The target is an addiction module toxin of the RelE/StbE family from Hyphomicrobiales. Its binding site combines a β-strand, available for backbone pairing, with neighbouring helices that carry both hydrophobic and charged side chains.

Target sequence: MWTIRVEKRALKDISRLQRSDQRRILDFLENRLAQRDNPRELGEALTGPLAGLWKYRVGSFRILTRIDDSAIAIWVVQVGDRREVYR

Starting sequence of the 84-residue minibinder: MKKLKDMTPEEVLKERSGISMEDLLEGKYKAQLLPRSENKNEPVFIALTSVKDPDSAILIKVTSKQGEEILKITQEAEKKLENQ

In silico complex, binder last:
Amino acid sequence: MWTIRVEKRALKDISRLQRSDQRRILDFLENRLAQRDNPRELGEALTGPLAGLWKYRVGSFRILTRIDDSAIAIWVVQVGDRREVYR
Amino acid sequence: MKKLKDMTPEEVLKERSGISMEDLLEGKYKAQLLPRSENKNEPVFIALTSVKDPDSAILIKVTSKQGEEILKITQEAEKKLENQ
């Protein structure tokens, strides 16, 4: 239902991961997040300088997204270990 | 719902991204497999980046075989444009 679009930084983040981590993150995005009527339900809204972004947890990784309801698109902005993802 | 492995590359592109095979053949997209796999039926993901708008990619789920076929088409289209 939702289209997953991956920003250049996030694509680089994902490309650097081991195969098993890539699969876990990409499966979450495509098979869980994109399939929900409201993808916000699986995540946590960020505040402050990151207001407007949504954070998701997949194992030790964090995924930051921006959700565009009008385009029905989820924009993946950043992916990384919880210590590497800007908060 | 048709199973992913029973879809043609054209069908999976159209259903999952709205991208046409014609767009790929014209060299409008670059592709990257995440990850590459020798098991042809294993699900993997392909990221399709518009040449004109390279700031983001559309991510779709494919079999490894479908992904390799799409990747090959994009690479051949890129080579063809370089020779024009």
């Amino acid at each position: 239902m939702w289209t997953i679009r991956v920003e250049k930084r996030a694509l680089k983040d994902i490309s650097r991961l081991q195969r098993s981590d890539q699969r876990r993150i990409l499966d979450f995005l495509e098979n869980r997040l994109a399939q929900r009527d409201n993808p916000r339900e699986l995540g946590e809204a960020l505040t402050g300088p990151l207001a407007g972004l949504w954070k998701y947890r997949v194992g030790s990784f964090r995924i930051l997204t921006r959700i565009d309801d009008s385009a029905i698109a989820i924009w993946v902005v950043q992916v990384g270990d919880r210590r590497e993802v800007y908060r | 719902m048709k199973k992913l492995k029973d879809m043609t590359p054209e069908e999976v592109l159209k259903e999952r991204s709205g991208i046409s095979m014609e767009d790929l053949l014209e060299g409008k997209y670059k592709a990257q497999l995440l990850p590459r796999s020798e098991n042809k039926n294993e699900p993997v993901f392909i990221a399709l980046t518009s040449v004109k708008d390279p700031d983001s990619a559309i991510l779709i789920k494919v079999t490894s075989k479908q992904g390799e076929e799409i990747l090959k088409i994009t690479q051949e289209a890129e080579k063809k444009l370089e020779n024009q």

All structures and binding effects described here are computed, and none of the binders has been made or assayed.

In the starting model, binder strands 1 and 2 face the target's helices around L11, S15, L26 and E30, while strand 3 and the loop before it pair with the backbone of target I4, V6 and K8. Each mutant is built on, and compared with, the parent sequence, meaning the best design at that point. Swaps are carried forward only where stated.

## Mutant 1: L34Q, L59F

With L34Q and L59F, predicted affinity decreases sharply. In the parent, L34 on strand 1 rests against target S15 and L26, and L59 on strand 3 against target I4, V6 and L26. The mutant cannot be placed reliably on the target. A polar amide in a hydrophobic contact, an oversized ring, or both could be responsible.

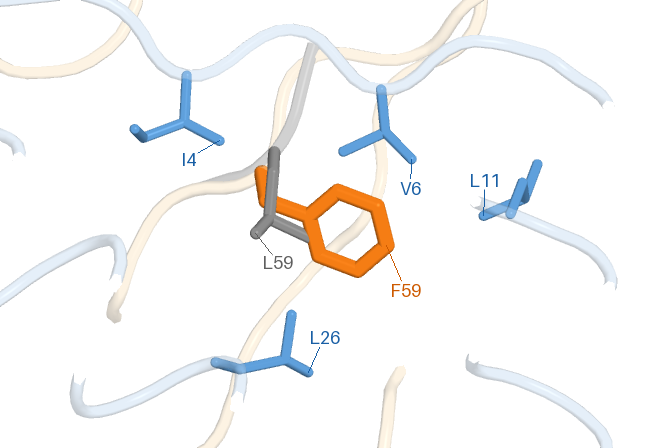
Binder swap L59F beside target I4, V6, L11 and L26, with the old side chain gray, the new one orange and target residues blue. The close-ups each come from a single predicted structure, whose polar contacts are dashed; some don't hold up in repeat predictions, and the text doesn't count them.

## Mutant 2: Q32L, P35G

With Q32L and P35G, predicted binding is improved. On strand 1, position 32 trades a hydrogen bond to target S15 for hydrophobic contact with L11. In the adjoining loop, proline leans on target R19, whereas glycine makes backbone hydrogen bonds to Q22 and R23, perhaps because it bends more freely. Both swaps enter the parent sequence.

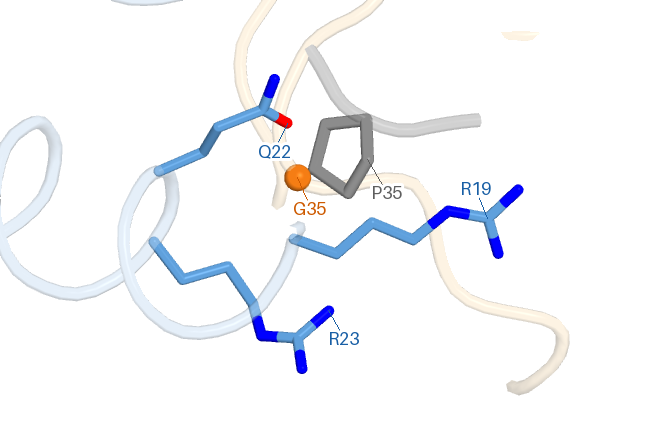
Binder swap P35G with target R19, Q22 and R23.

## Mutant 3: L34N, G35H

Combining L34N with G35H is predicted to be very damaging. The parent's L34 covers target I14, S15 and L26, and its G35 bonds to target Q22 and R23, but no dependable complex emerges for the mutant. Asparagine, like glutamine, probably suits this hydrophobic patch poorly, although the histidine may contribute.

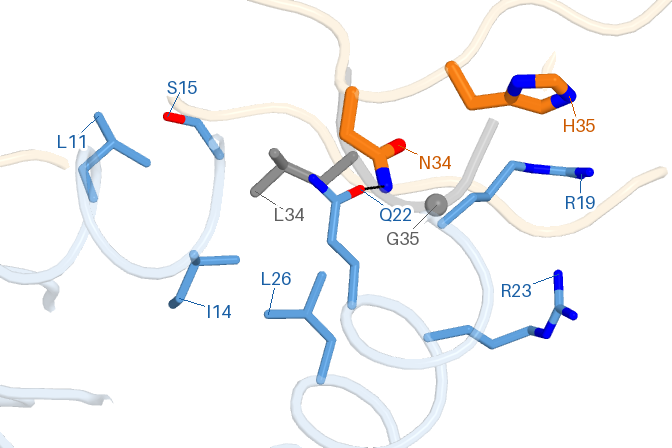
Binder swaps L34N and G35H near target I14, S15, Q22, R23 and L26.

## Mutant 4: L34I, F45W

The L34I, F45W mutant is expected to be a much weaker binder. Isoleucine still meets target I14 and L26, exchanging S15 for Q22. On strand 2, tryptophan retains target L26 and D27 but reaches R23 in place of E30, which binder L59 also loses. Both positions stay hydrophobic, suggesting that shape matters too.

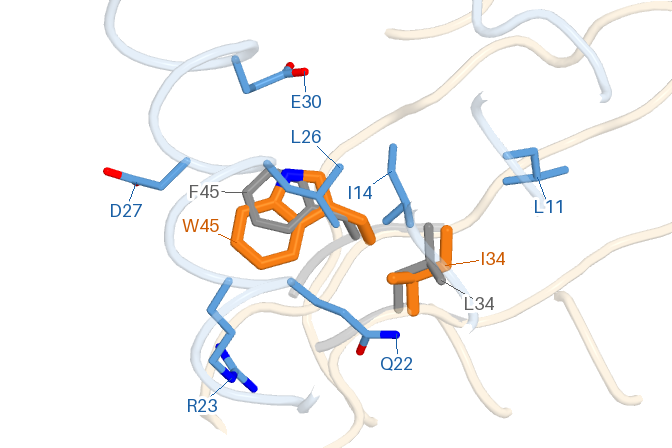
Binder swaps L34I and F45W near target I14, Q22, R23, L26 and D27.

## Mutant 5: P43V, F45Y

After P43V and F45Y, predicted affinity increases. Tyrosine keeps the ring's contacts with target L26, D27 and E30 and adds a hydrogen bond to D27, a natural partner for a hydroxyl. Also on strand 2, V43 makes a backbone hydrogen bond to target R23, where proline has no lasting contact. Either bond could help, and both swaps are kept.

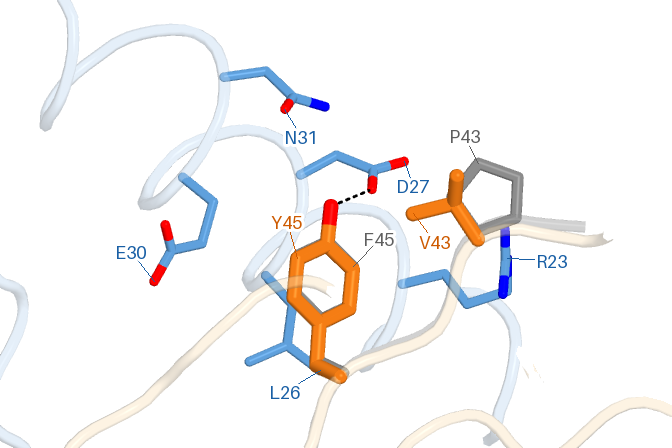
Binder swaps F45Y and P43V near target R23, L26, D27 and E30.

## Mutant 6: Y45I, S56K

For Y45I with S56K, predicted binding is much weaker, and the binder's placement is uncertain. Isoleucine lacks the ring and hydroxyl with which Y45 engages target L26, D27 and E30. On strand 3, S56 lies against target W75, and a lysine there might be repelled by nearby target R5.

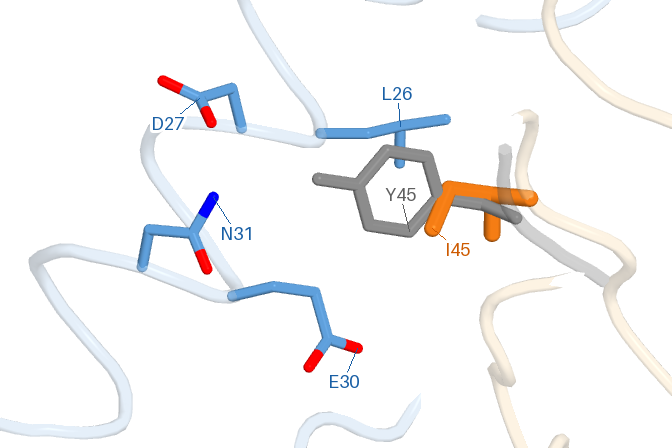
Binder swap Y45I with target L26, D27, E30 and N31.

## Mutant 7: E42D, A47I

With E42D and A47I, predicted binding is greatly reduced. Loop residue E42 forms a salt bridge with target R23 that the shorter aspartate does not maintain. On strand 2, isoleucine touches target L11 as alanine does, but its bulk may shift the binder: backbone hydrogen bonds from binder G35 to target Q22 and from binder D55 to target K8 disappear.

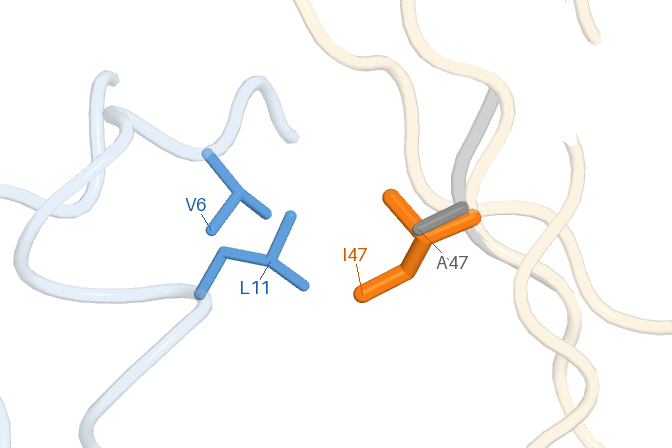
Binder swap A47I with target V6 and L11.

## Mutant 8: S56N, I58E

Together, S56N and I58E are predicted to be damaging. Asparagine preserves the contact with target W75, but glutamate, despite its complementary charge, only grazes target R5, against which isoleucine rests. Binder L59 also loses its backbone hydrogen bond to target I4, so looser strand pairing may be the cause.

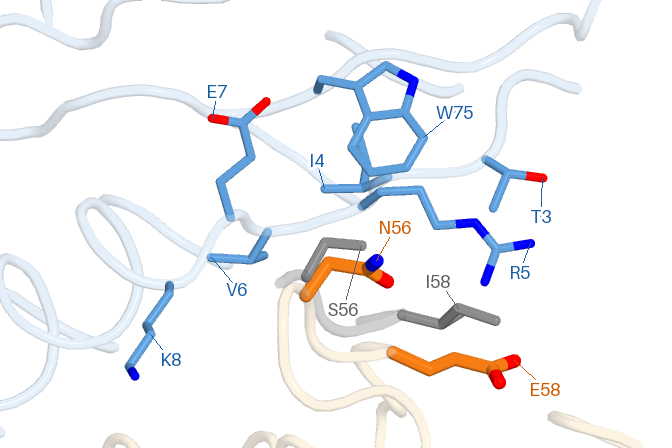
Binder swaps S56N and I58E near target I4, R5 and W75.

## Mutant 9: G35L, I58K

G35L and I58K leave predicted binding essentially unchanged. Leucine replaces glycine's backbone bonds to target Q22 and R23 with one to R19, and lies against these residues and L26. Lysine keeps isoleucine's contact with target R5, and binder E42 gains a salt bridge to target R19. The added contacts bring no evident benefit, and the parent sequence stays.

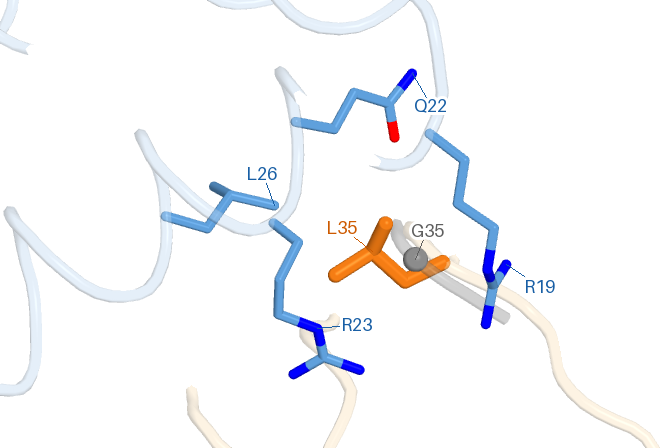
Binder swap G35L with target R19, Q22, R23 and L26.

## Mutant 10: G35R, E38K

With G35R and E38K, predicted affinity decreases steeply. Where glycine offers backbone hydrogen bonds, arginine brings a positive charge close to target R19 and R23. In the same loop, E38 brushes target R19, while lysine finds no stable partner. Repulsion between a more positive loop and this basic patch is a likely explanation.

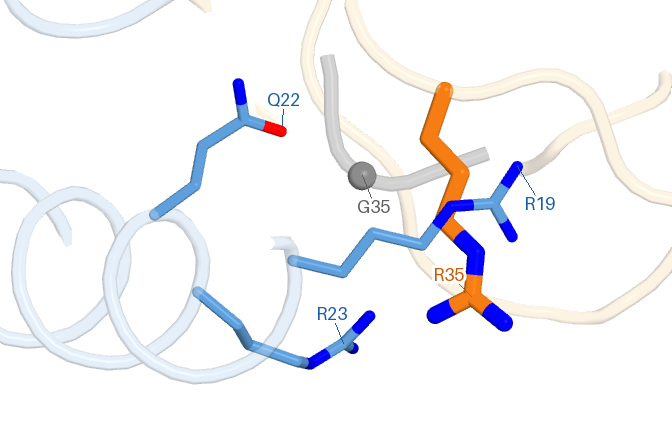
Binder swap G35R with target R19, Q22 and R23.

## Mutant 11: Y45H, D55N

The Y45H, D55N mutant is expected to be a far weaker binder. Histidine still touches target L26 and E30 but loses tyrosine's contact and hydrogen bond with D27. Loop residue 55 keeps its backbone bond to target K8, though without its negative charge. Binder L59 also detaches from target I4, suggesting that the disturbance spreads to the paired strand.

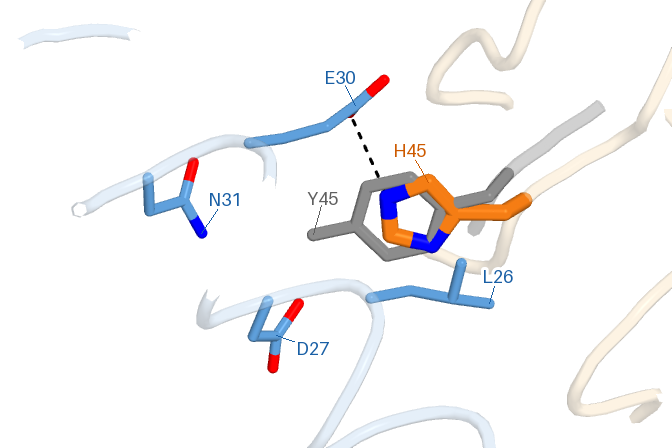
Binder swap Y45H with target L26, D27, E30 and N31.

## Mutant 12: A47R, L59N

Pairing A47R with L59N is predicted to be highly damaging, and gives no trustworthy bound arrangement. In the parent, A47 faces target L11, and L59 contacts target I4, V6, L26 and E30. These mostly hydrophobic surroundings probably offer little compensation for burying a long charged side chain or a polar amide.

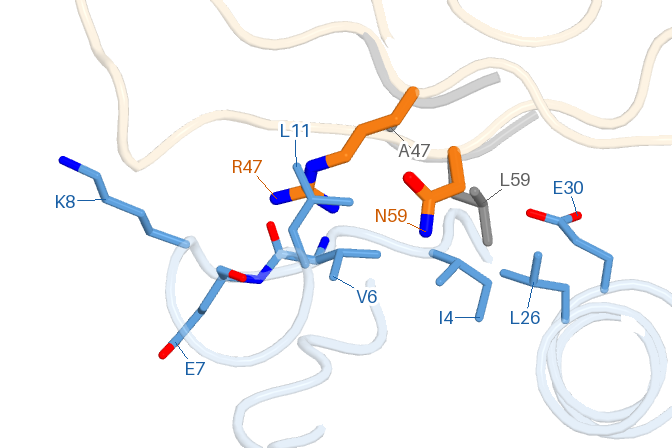
Binder swaps L59N and A47R, overlaid on the parent's pose, near target I4, V6, L11 and L26.

## Mutant 13: L59Y, K61H

For L59Y with K61H, predicted binding is far weaker, and the binding mode is unresolved. Tyrosine, like phenylalanine, may be too large for leucine's place among target I4, V6 and L26. Further along strand 3, the parent's K61 hydrogen-bonds to target N31, which a shorter histidine might not reach.

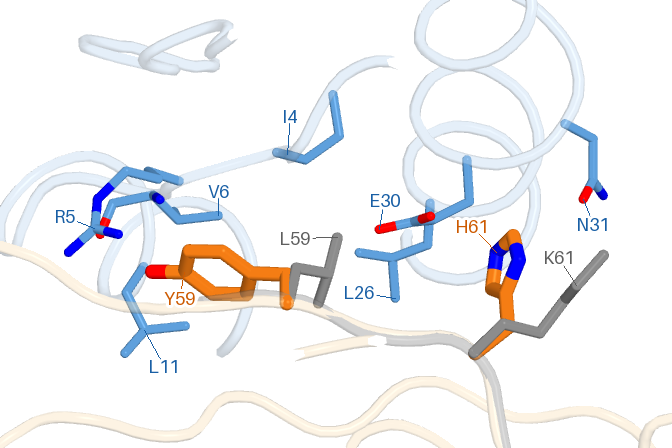
Binder swaps L59Y and K61H, overlaid on the parent's pose, near target I4, V6, L26 and N31.

## Mutant 14: L32P, S56L

After L32P and S56L, predicted binding is strongly reduced. Proline gives up leucine's contact with target L11 and, lacking a backbone NH, may distort strand 1, although binder L34 now reaches that target residue. L56 meets target W75 as serine does, while binder I58 loses touch with target R5.

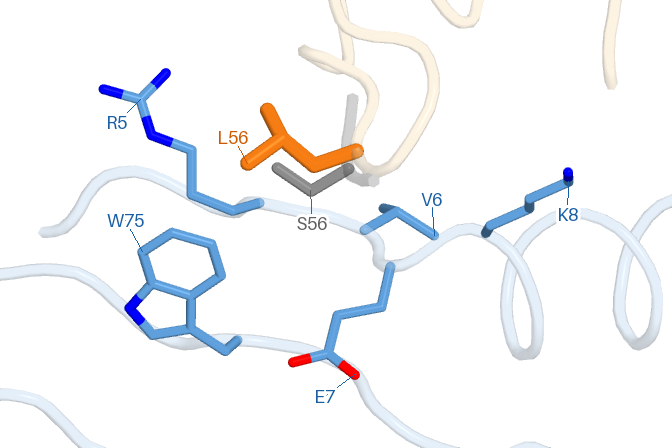
Binder swap S56L near target R5, E7 and W75.

## Mutant 15: L34F, I58V

The L34F, I58V mutant is expected to be a stronger binder. Where leucine contacts target S15 and L26, phenylalanine spans L11, I14, Q22 and L26. Valine only skims target T3, I4 and R5, giving up isoleucine's closer fit to R5, and binder G35 loses its bond to target Q22. Broader hydrophobic coverage by the ring plausibly outweighs these losses. Both swaps join the parent sequence.

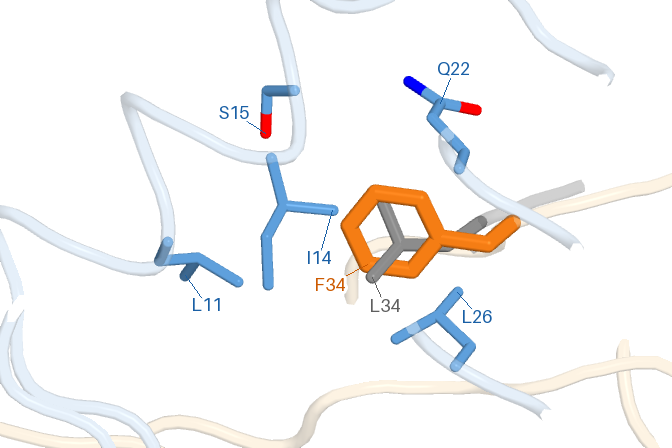
Binder swap L34F with target L11, I14, S15, Q22 and L26.

## Mutant 16: F34L, Y45F

With the reversions F34L and Y45F, predicted affinity decreases. Leucine holds target Q22 and L26 but not L11 or I14. F45 retains the ring contacts but lacks tyrosine's hydrogen bonds, which in this parent reach target D27 and N31. Either loss could matter, and renewed backbone bonds from binder G35 apparently do not compensate.

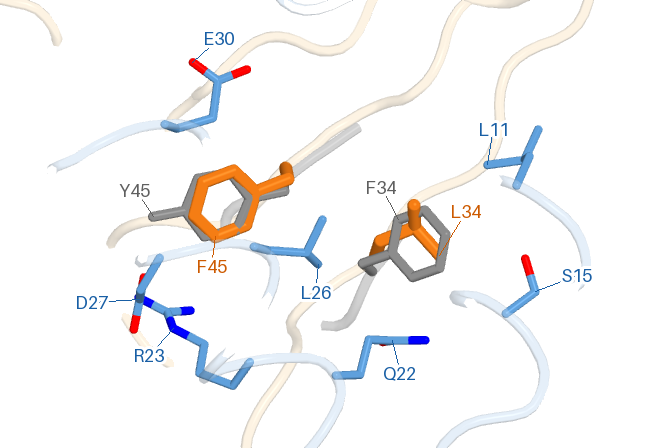
Binder swaps Y45F and F34L near target L11, Q22, L26, D27 and E30.

## Mutant 17: I46V, V58K

For I46V with V58K, predicted binding is weaker. Neither residue at position 46, on strand 2, consistently touches the target, while lysine sits more firmly against target R5 than valine does. Binder Y45 loses its contact with target R23, but the contacts do not clearly explain the result.

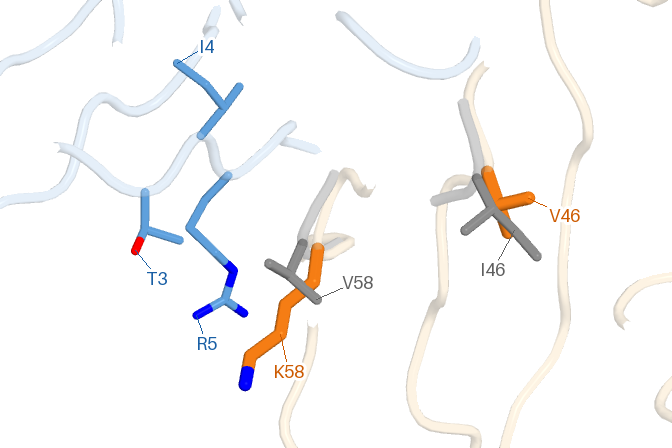
Binder swaps V58K and I46V with target T3, I4 and R5.

## Mutant 18: A57I, K61R

A57I and K61R together are predicted to be severely damaging, leaving the complex poorly defined. On the parent's strand 3, A57 pairs with the backbone of target V6, and K61 bonds to target N31. A bulky, branched isoleucine could obstruct that pairing, though arginine's different geometry may also play a part.

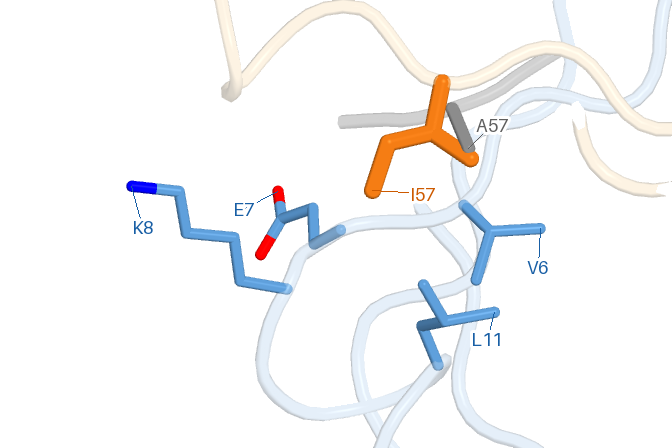
Binder swap A57I with target V6, E7, K8 and L11.

## Mutant 19: Y45L, A47G

With Y45L and A47G, predicted binding is much reduced, and no reliable placement is found. Leucine cannot reproduce tyrosine's hydrogen bonds to target D27 and N31, or its flat surface against the helix. A47 lies only lightly against target L11 in this parent, so any cost of glycine may come from destabilizing strand 2.

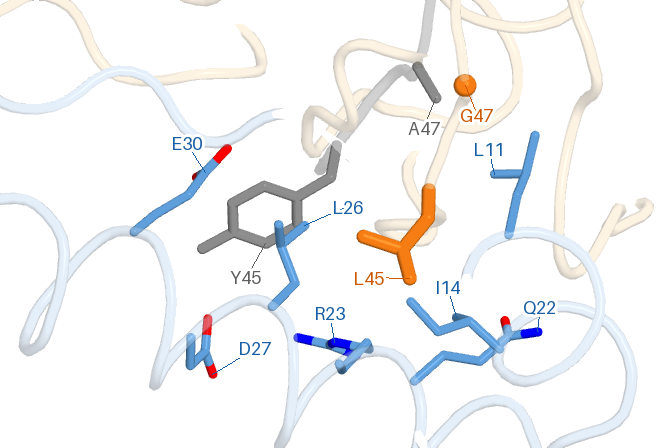
Binder swaps Y45L and A47G near target L11, R23, L26, D27 and E30.

## The resulting design

The best design overall is mutant 15, which carries Q32L, L34F, P35G, P43V, F45Y and I58V. Its predicted binding is much stronger than that of the starting design, and its interface is modelled with confidence.

Final sequence: MKKLKDMTPEEVLKERSGISMEDLLEGKYKALLFGRSENKNEVVYIALTSVKDPDSAVLIKVTSKQGEEILKITQEAEKKLENQ

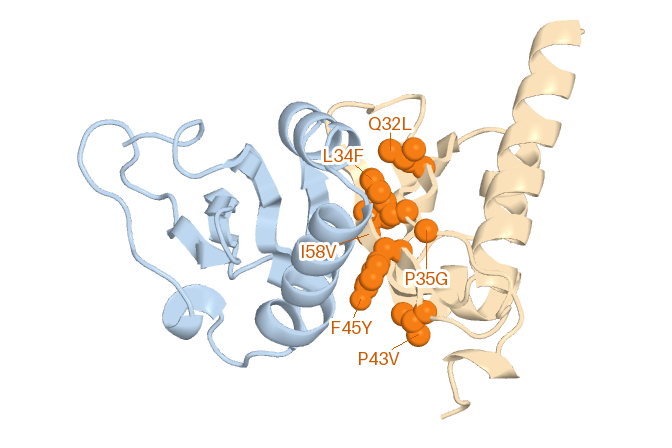
The whole final complex, with the target pale blue, the binder pale orange and side chains that differ from the start as orange spheres.

## What this target wants from a binder

Because the swaps come in pairs, preferences at single positions are inferences. Against the target's helices, the predictions favor leucine at binder position 32, meeting target L11, and phenylalanine at 34, covering target L11, I14, Q22 and L26. At binder position 45 they favor tyrosine, whose ring lies along the helix while it hydrogen-bonds to target D27 and N31. Target R23 is held by a salt bridge from binder E42 and a backbone bond from binder V43. Glycine suits binder position 35, although leucine is predicted to be tolerated alongside I58K.

Along the target's strand, the predictions favor intact backbone pairing of binder D55, A57 and L59 with target K8, V6 and I4. This goes with small side chains at binder positions 47, 56 and 57, leucine at 59, and lysine at 61 reaching target N31.

The predictions argue against polar or β-branched residues at binder position 34, proline at 32, aromatic or polar residues at 59, replacing the tyrosine at 45, shortening the glutamate at 42, and adding positive charge to the loop that faces target R19 and R23.